The target is holo-[acyl-carrier-protein] synthase from Bacillales.

Target sequence: MIYGIGIDIQEITQFEEILHRQQDRFLRRIFTDQELSYCSRYNSPAQHLAARWAVKEAFLKAAGTGLRGGYRLADLEVSNLPSGKPELILHGQVREDMERAGVNVYISLSHSGDYAAGQVVLWTTVSVSCPCTG

Starting antibody Fv, with heavy (HC) and light (LC) chains each numbered sequentially: VH: QVQLQQWGAGLLKPSETLSLTCGVYGESISNSYWSWVRQPPGKRLEWIGEIFNGRPLYYHPSLKSRVTISLDMSKNQFSLNLTSVTAADTAVYFCARTGTFSTLGSDPWGQGTLVTVSS VL: DIQMTQSPSFVSASVGDRVTITCRASQGIDDFLAWYQQKPGKAPKLVIYAADILQSGVPSRFSGSGSGTEFTLTISSLQPEDFATYYCQHYYKGYSFGQGTKLEIK

In silico complex, binder last:
């Protein structure tokens, strides 16, 4: 059953402004080395990074958890399969929490024109059928 | 660009309920986290609570029994209710958006409302 | 709960001066720290987040540093508009503010 759904939309020009003002320390707080390396292959890395940022924000909305200062955005790693399909790999505390809750994560992301978007669906494998009469 | 405007009664008697509203312009209220913060005269800022998508995420422990933060999706507004006020609740009250991660900080803020509770 | 302590509480300085304000957390907060500027009768304005990242629209004379328990805000060359009260604030599994540092013109 669905545990949570989140979506986020980012204006790419606002994200470009952040990238121009900020250096490696901003990027490394949000993105893993693999994410940065993957996006740097494109002529305009900003739209690809903005899409990944949108996925990370969408995840936090889908999880709907309390004080979020304990989750790091770099622990929400967008990775691309050989097919090009994106997936979200969880690390650290967020991974442990989702595993404990029996939650799987599914994502989609895109960018077009001035905007990037990320969507997250959290799915639990916990059965909702009643076991009560064994 | 997101803007916040706030309103509500600024003069209360002890035991009354403080009620403030914050209007959100330029963004759907369901897209971000929203907070109320207060500042007693000459004192530090105090975070009252935070709400996301109709669900309160945080209330300051000393206020938890008296505070309610709620959303009105149809009006794109969120509100603060604080019951049983005393002179200690005299402060400037601010609403704020709190929702930028690893980039977390509060931006923007409402203009502030001075609430005075008469002794 | 995590307590935030600022020093100094008060700074008297002239236009063009360099000013450094320190904030200490009672326990580790990694880099989950913000700095705010507040002028009398106004809402706080975000200056620095994530300890050392400059908010959009904030002049480059502002900078932040630190991690863990000790953080600094530096203004490299004061301008007339910089005289205000400055607050640090953590957002590590909770929210709390320092007591503030009032920066006044000498």
């Amino acid at each position: 059953m669905i545990y949570g759904i989140g979506i986020d939309i980012q204006e790419i020009t606002q994200f470009e402004e952040i990238l121009h003002r900020q250096q490696d320390r901003f990027l490394r707080r949000i993105f893993t080395d693999q994410e940065l390396s993957y996006c740097s292959r494109y002529n305009s890395p900003a739209q690809h990074l903005a899409a990944r940022w949108a996925v990370k924000e969408a995840f936090l909305k889908a999880a709907g958890t309390g004080l979020r200062g304990g989750y790091r955005l770099a622990d929400l790693e967008v990775s691309n399969l050989p097919s090009g399909k994106p997936e979200l790999i969880l690390h650290g505390q967020v991974r442990e929490d989702m595993e404990r809750a029996g939650v799987n994560v599914y994502i989609s992301l895109s960018h077009s024109g001035d905007y990037a978007a990320g969507q997250v669906v959290l799915w639990t494998t916990v059965s909702v059928s009643c076991p009560c009469t064994g | 660009q997101v803007q916040l405007q706030q309103w509500g009664a600024g003069l209360l008697k002890p035991s009354e309920t403080l009620s403030l509203t914050c209007g959100v312009y330029g963004e759907s209220i369901s897209n971000s986290y929203w907070s109320w913060v207060r500042q007693p005269p000459g004192k530090r800022l105090e975070w009252i609570g935070e709400i996301f998508n109709g669900r309160p995420l945080y209330y300051h422990p000393s206020l938890k029994s008296r505070v309610t933060i709620s959303l009105d999706m149809s009006k794109n507004q969120f509100s603060l209710n604080l019951t049983s006020v005393t002179a200690a609740d005299t402060a400037v009250y601010f609403c704020a958006r709190t929702g930028t991660f690893s980039t977390l900080g509060s931006d923007p803020w409402g203009q502030g409302t001075l609430v005075t509770v008469s002794s | 709960d995590i307590q935030m302590t600022q020093s100094p509480s008060f700074v008297s300085a002239s236009v063009g001066d360099r000013v450094t304000i320190t904030c200490r957390a009672s326990q580790g907060i990694d880099d989950f720290l913000a700095w705010y500027q507040q002028k009398p009768g106004k809402a706080p304005k975000l200056v620095i987040y994530a300890a050392d990242i400059l908010q959009s629209g904030v002049p480059s004379r502002f900078s932040g540093s630190g991690s863990g328990t000790e953080f600094t805000l530096t203004i490299s060359s004061l301008q007339p508009e910089d005289f205000a009260t400055y607050y640090c604030q953590h957002y590590y599994k909770g929210y709390s503010f320092g007591q503030g540092t009032k920066l006044e013109i000498k």

Every structure and outcome here is computed, and no binding has been measured.

What happens with HC Y33I, HC T103S and LC G94D? The predicted effect is strongly negative. HC Y33 in CDR-H1 only brushes the target's L60 and K61, HC T103 in CDR-H3 grazes its F26 and I30, and LC G94 has no lasting contact. The mutant cannot be placed reliably, so contacts do not explain the drop. The starting design remains the current lead.

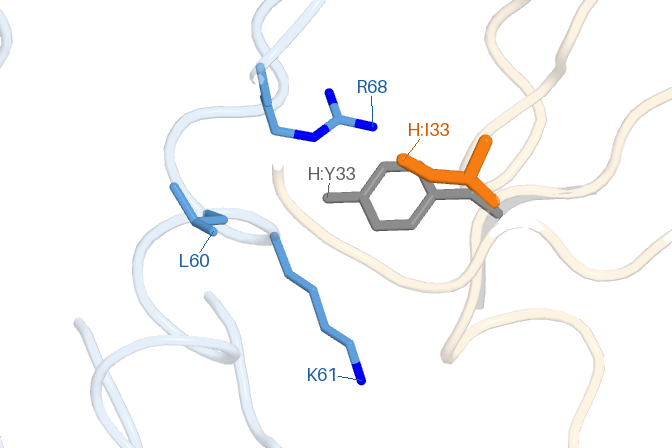
HC Y33I overlaid on the earlier pose near target L60, K61 and R68, with the old side chain gray, the new one orange and the target blue. Throughout, dashed lines are the polar contacts of just the one model drawn; the text counts only contacts that most of the models share.

How do HC Y58E, LC S56Y and LC Y92W fare? The modelled interaction is essentially unchanged, and the current lead stays. The binder shifts, LC Y56 rests against the target's R21, and LC Y95 reaches its R68. LC W92 covers the target's loop residue G70 as tyrosine did, while HC 58 stays clear of the target. Extra contacts need not add up to a gain.

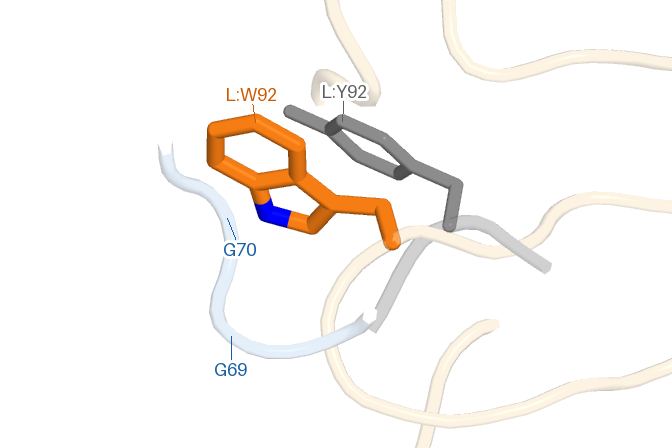
LC Y92W beside target G69 and G70.

What about HC Y33P with HC F101D? The pair is expected to reduce affinity and is dropped. HC F101 in CDR-H3 lies against the target's helical residues E57, L60 and L73, where aspartate would bring a negative charge beside a glutamate and two leucines. Proline could also distort CDR-H1. With no dependable pose, both explanations are inferences.

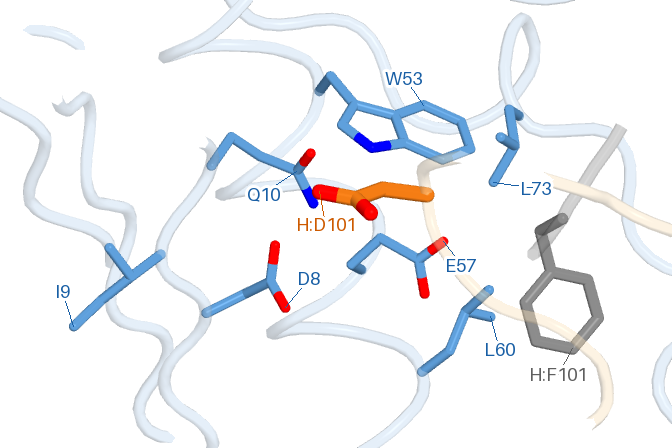
HC F101D overlaid on the earlier pose among target W53, E57, L60 and L73.

Next, what do HC L57W, HC S102R and LC G94L do? This mutant is far inferior by the score and is discarded. HC L57 originally skims the target's G64 and R68, and HC S102 its W53 and L73. All three swaps add bulk, so crowding is plausible, but the mutant's placement is too uncertain to confirm it.

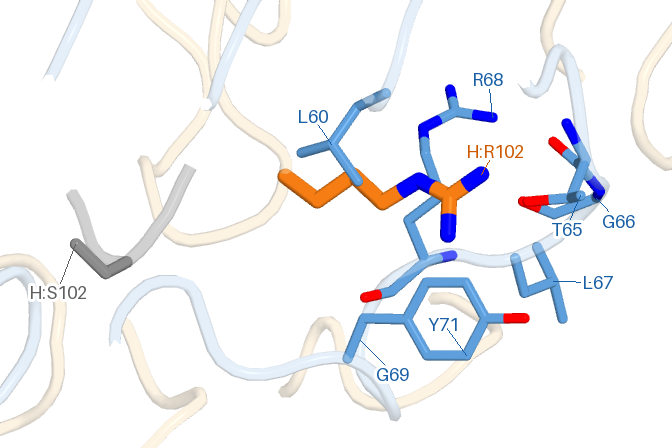
HC S102R overlaid on the earlier pose near target L60, L67 and R68.

What follows from HC F101T and LC Y92F? The predicted effect is neutral, so neither is kept. HC T101 gives up the target's L60 and L73, but meets its D8 and E57 and makes a backbone hydrogen bond to its W53. LC F92 still covers target G70, suggesting the hydroxyl is dispensable, and LC Y95 picks up target R68. The new contacts may offset the lost ring.

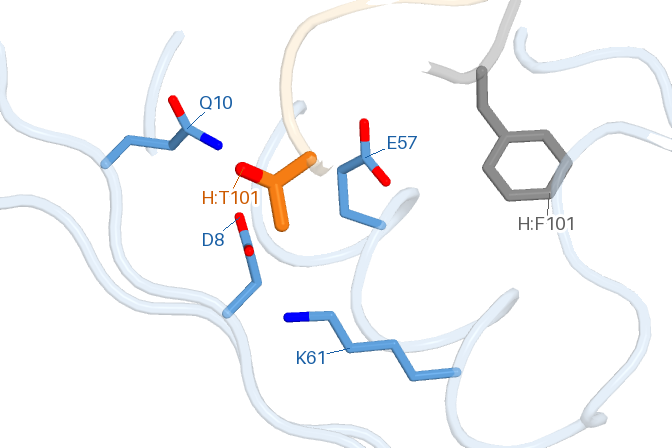
HC F101T near target D8, Q10, E57 and K61, with the old binder overlaid on the new pose.

How does the design respond to HC Y33F, HC T100S and LC I53F? The modelled interaction gets stronger, and this mutant becomes the current lead. HC F33 settles against the target's K61, T65 and G66, where tyrosine made only glancing contact. HC S100 turns a faint touch on target E57 into a hydrogen bond. In CDR-L2, LC F53 keeps the target's F26 and R29 and adds R25, a surface of aromatic ring and long arginine stems that should suit phenylalanine. LC Y95 also reaches target R68. No single swap can take the credit.

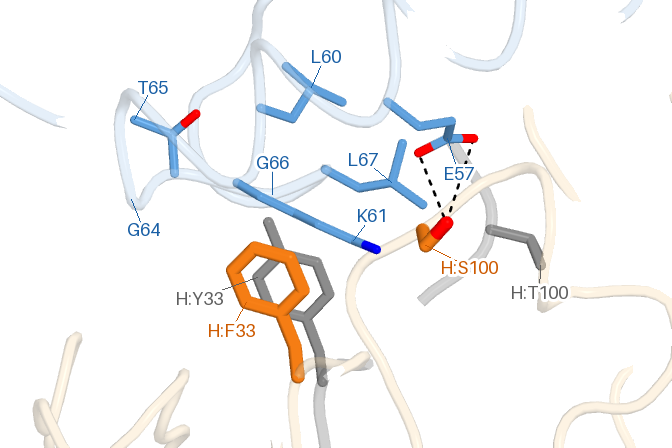
HC Y33F and HC T100S beside target E57, K61, T65 and G66.

What comes of adding HC N31S and HC G99L? They are expected to enhance affinity, and both join the current lead. HC S31 preserves a backbone hydrogen bond to the target's K61. HC L99 replaces glycine's backbone bond to target L67 with leucine-to-leucine packing, while HC F101 and HC S102 lose backbone bonds to target E57. Burying nonpolar surface may outweigh those losses, though the swaps are not tested separately.

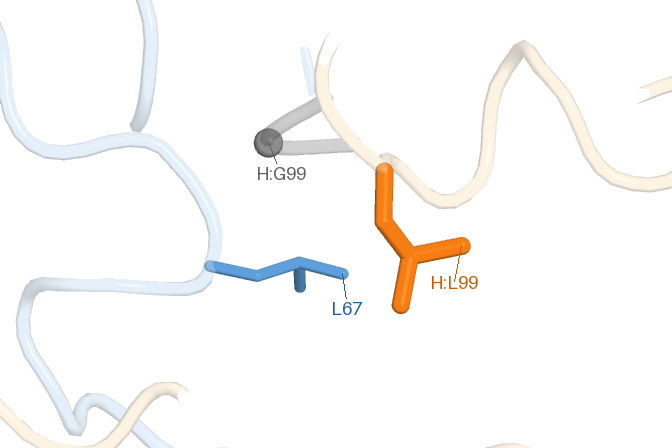
HC G99L next to target L67.

What is the effect of LC F32Y with LC F53K? The modelled interaction gets much weaker, and the pair is set aside. In the current lead, LC F32 lies on the target's G70 and LC F53 on its F26 and R29. Lysine would trade a ring for a positive charge near that arginine, a plausible penalty, but no trustworthy pose emerges.

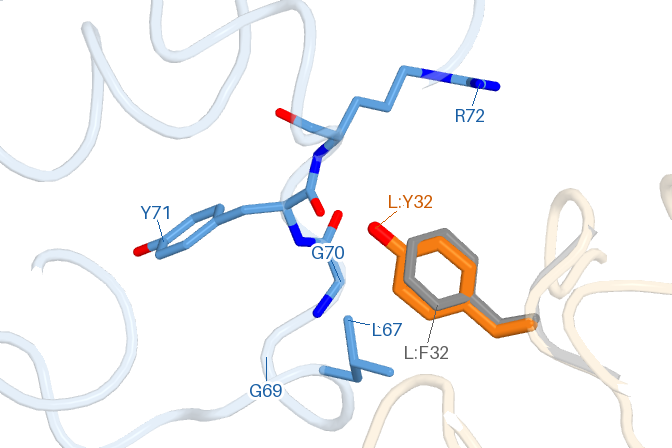
LC F32Y overlaid on the earlier pose near target G70, Y71 and R72.

And HC F33I, HC F101Y and LC F53I together? The predicted effect is sharply negative, leaving the current lead in place. The isoleucines remove rings from the target's K61–G66 stretch and from its F26 and R29. HC F101 now sits among target I30, W53, L67 and L73, where a hydroxyl may lack a partner. The pose is unreliable, and since the starting design accommodates LC I53, that residue alone need not prevent docking.

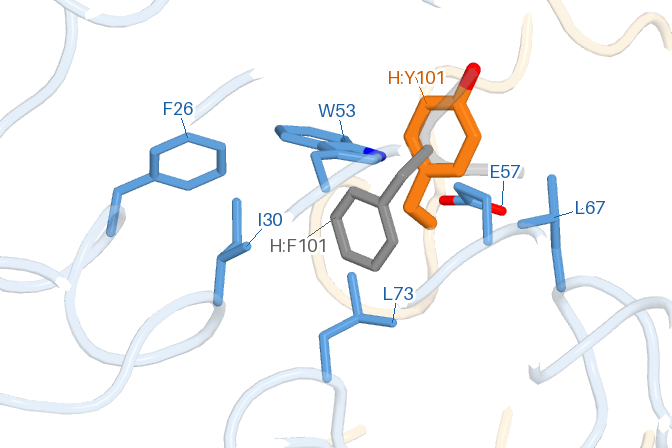
HC F101Y among target I30, W53, L67 and L73.

Where do HC E50I, HC S102R and LC L54V take the design? They are expected to reduce affinity greatly and are not retained. Isoleucine cannot keep the salt bridge from HC E50 in CDR-H2 to the target's R68. HC S102 rests on target E57, while LC L54 only grazes target R21 and Q22. Arginine might seem a match for E57, yet neither mutant carrying it docks convincingly, which hints at limited room.

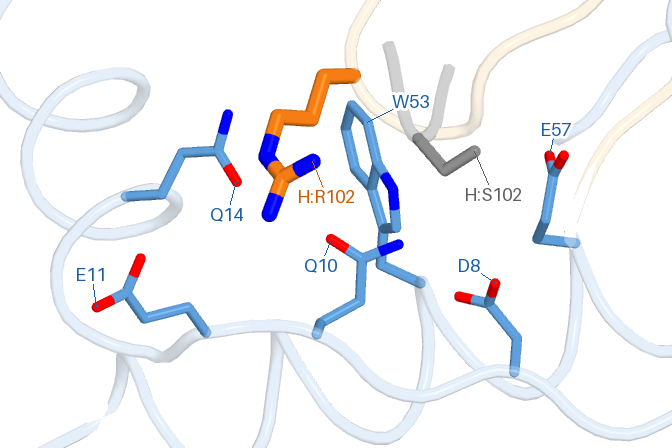
HC S102R overlaid on the earlier pose near target Q10, W53 and E57.

How about HC L104Y, LC D31E and LC F32Y? By the score, this mutant is far inferior, and the current lead stands. LC E31 keeps the salt bridge to the target's R29, and LC Y32 adds hydrogen bonds to the backbone of its G70 and Y71. However, HC 104 moves from target I18 and W53 to L67 and L73, and HC F101 loses L67. The tyrosine may be competing for the hydrophobic patch that HC F101 occupies.

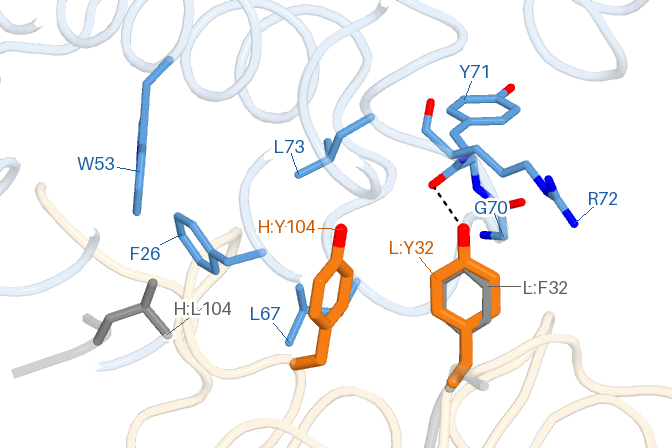
LC F32Y and HC L104Y with target G70, Y71, L67 and L73.

What do LC D30E, LC S56W and LC Y92Q bring? The modelled interaction weakens, so none carries forward. LC E30 maintains the salt bridge to the target's R72, LC W56 leans on its R21, and HC S102 and LC G94 gain backbone bonds to its E57 and R68, respectively. LC Q92, though, only skims target R68 and G70. Tyrosine, tryptophan and phenylalanine all cover that glycine, so losing a flat ring may be the cost.

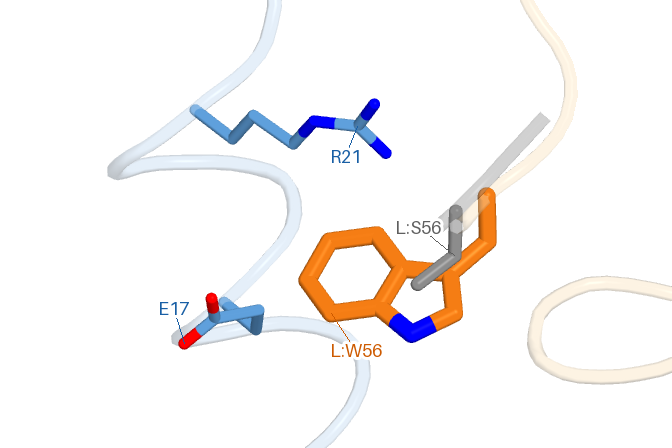
LC S56W beside target E17 and R21.

What happens on introducing HC I29V, HC S106N and HC D107H? The predicted effect is positive, making this mutant the current lead. None of these positions holds a steady target contact before or after. Elsewhere, HC T103 gains hydrogen bonds to the target's strand residue Q10, and HC F101 a backbone bond to its W53. Packing is lost between HC L99 and target L67, HC S102 and target E57, and LC F53 and target R29. The swaps may act indirectly by reshaping CDR-H3.

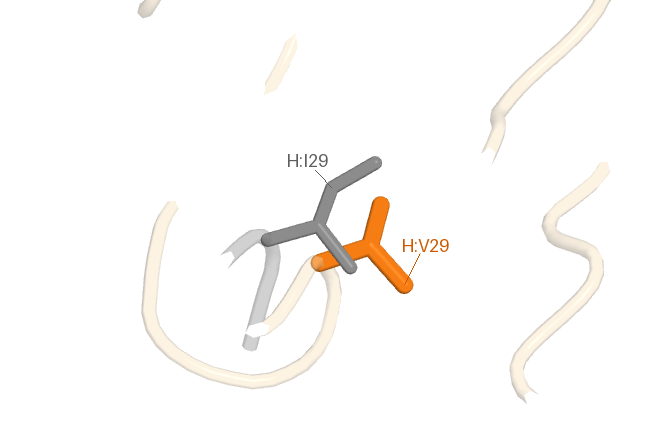
HC I29V, with no target residue near enough to draw.

How do HC S100T, HC F101N and LC F53H compare? The mutant is expected to reduce affinity considerably and is not adopted. HC F101 nestles among the target's F26, I30, W53, L67 and L73, whereas asparagine merely brushes L67. LC H53 keeps target F26 but loses I18 and Q22. The binder shifts and HC T103 lets go of target Q10. HC T100 gains packing on target L67, and a few other contacts form, but these apparently cannot repay the lost hydrophobic burial.

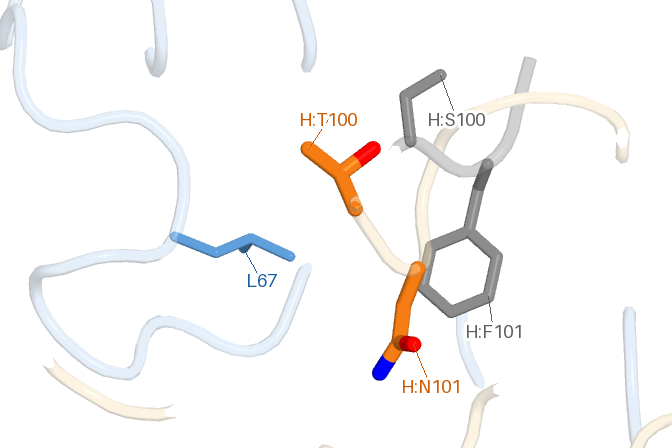
HC F101N and HC S100T near target L67, with the old binder overlaid on the new pose.

The best design carries HC I29V, N31S, Y33F, G99L, T100S, S106N and D107H, plus LC I53F. It is far superior to the start by the score, and its interface is predicted with confidence.

Its sequence: VH: QVQLQQWGAGLLKPSETLSLTCGVYGESVSSSFWSWVRQPPGKRLEWIGEIFNGRPLYYHPSLKSRVTISLDMSKNQFSLNLTSVTAADTAVYFCARTLSFSTLGNHPWGQGTLVTVSS VL: DIQMTQSPSFVSASVGDRVTITCRASQGIDDFLAWYQQKPGKAPKLVIYAADFLQSGVPSRFSGSGSGTEFTLTISSLQPEDFATYYCQHYYKGYSFGQGTKLEIK

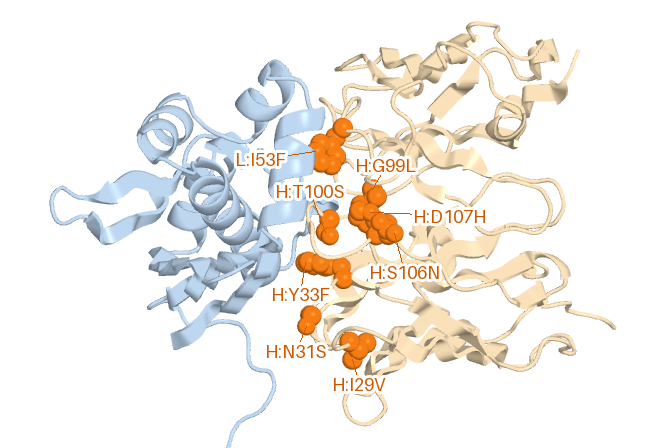
The whole final complex, with the target pale blue, the binder pale orange and side chains that differ from the start as orange spheres.

The predictions favor phenylalanine at HC 101 for the target's hydrophobic patch of F26, I30, W53, L67 and L73, although threonine is tolerated in the starting context. Nearby, they favor small polar residues at HC 100 and 102, a hydrogen-bonding threonine at HC 103 for target Q10, and leucine at HC 104 against the target's I9–E11 strand and Y115.

Around this core, the preferred designs use phenylalanine at HC 33 for target K61 and G66 and at LC 53 for target I18, Q22 and F26, with rings at LC 32 and 92 over target G70. Acidic side chains meet the target's arginines: HC E50 pairs with R68, LC D30 with R72, and LC D31 and D52 with R29.

The predictions argue against charge or an amide at HC 101, extra bulk at HC 102 or 104, and giving up the rings or the salt bridge to target R68. Because every mutant combines swaps, these preferences remain inferences about individual positions.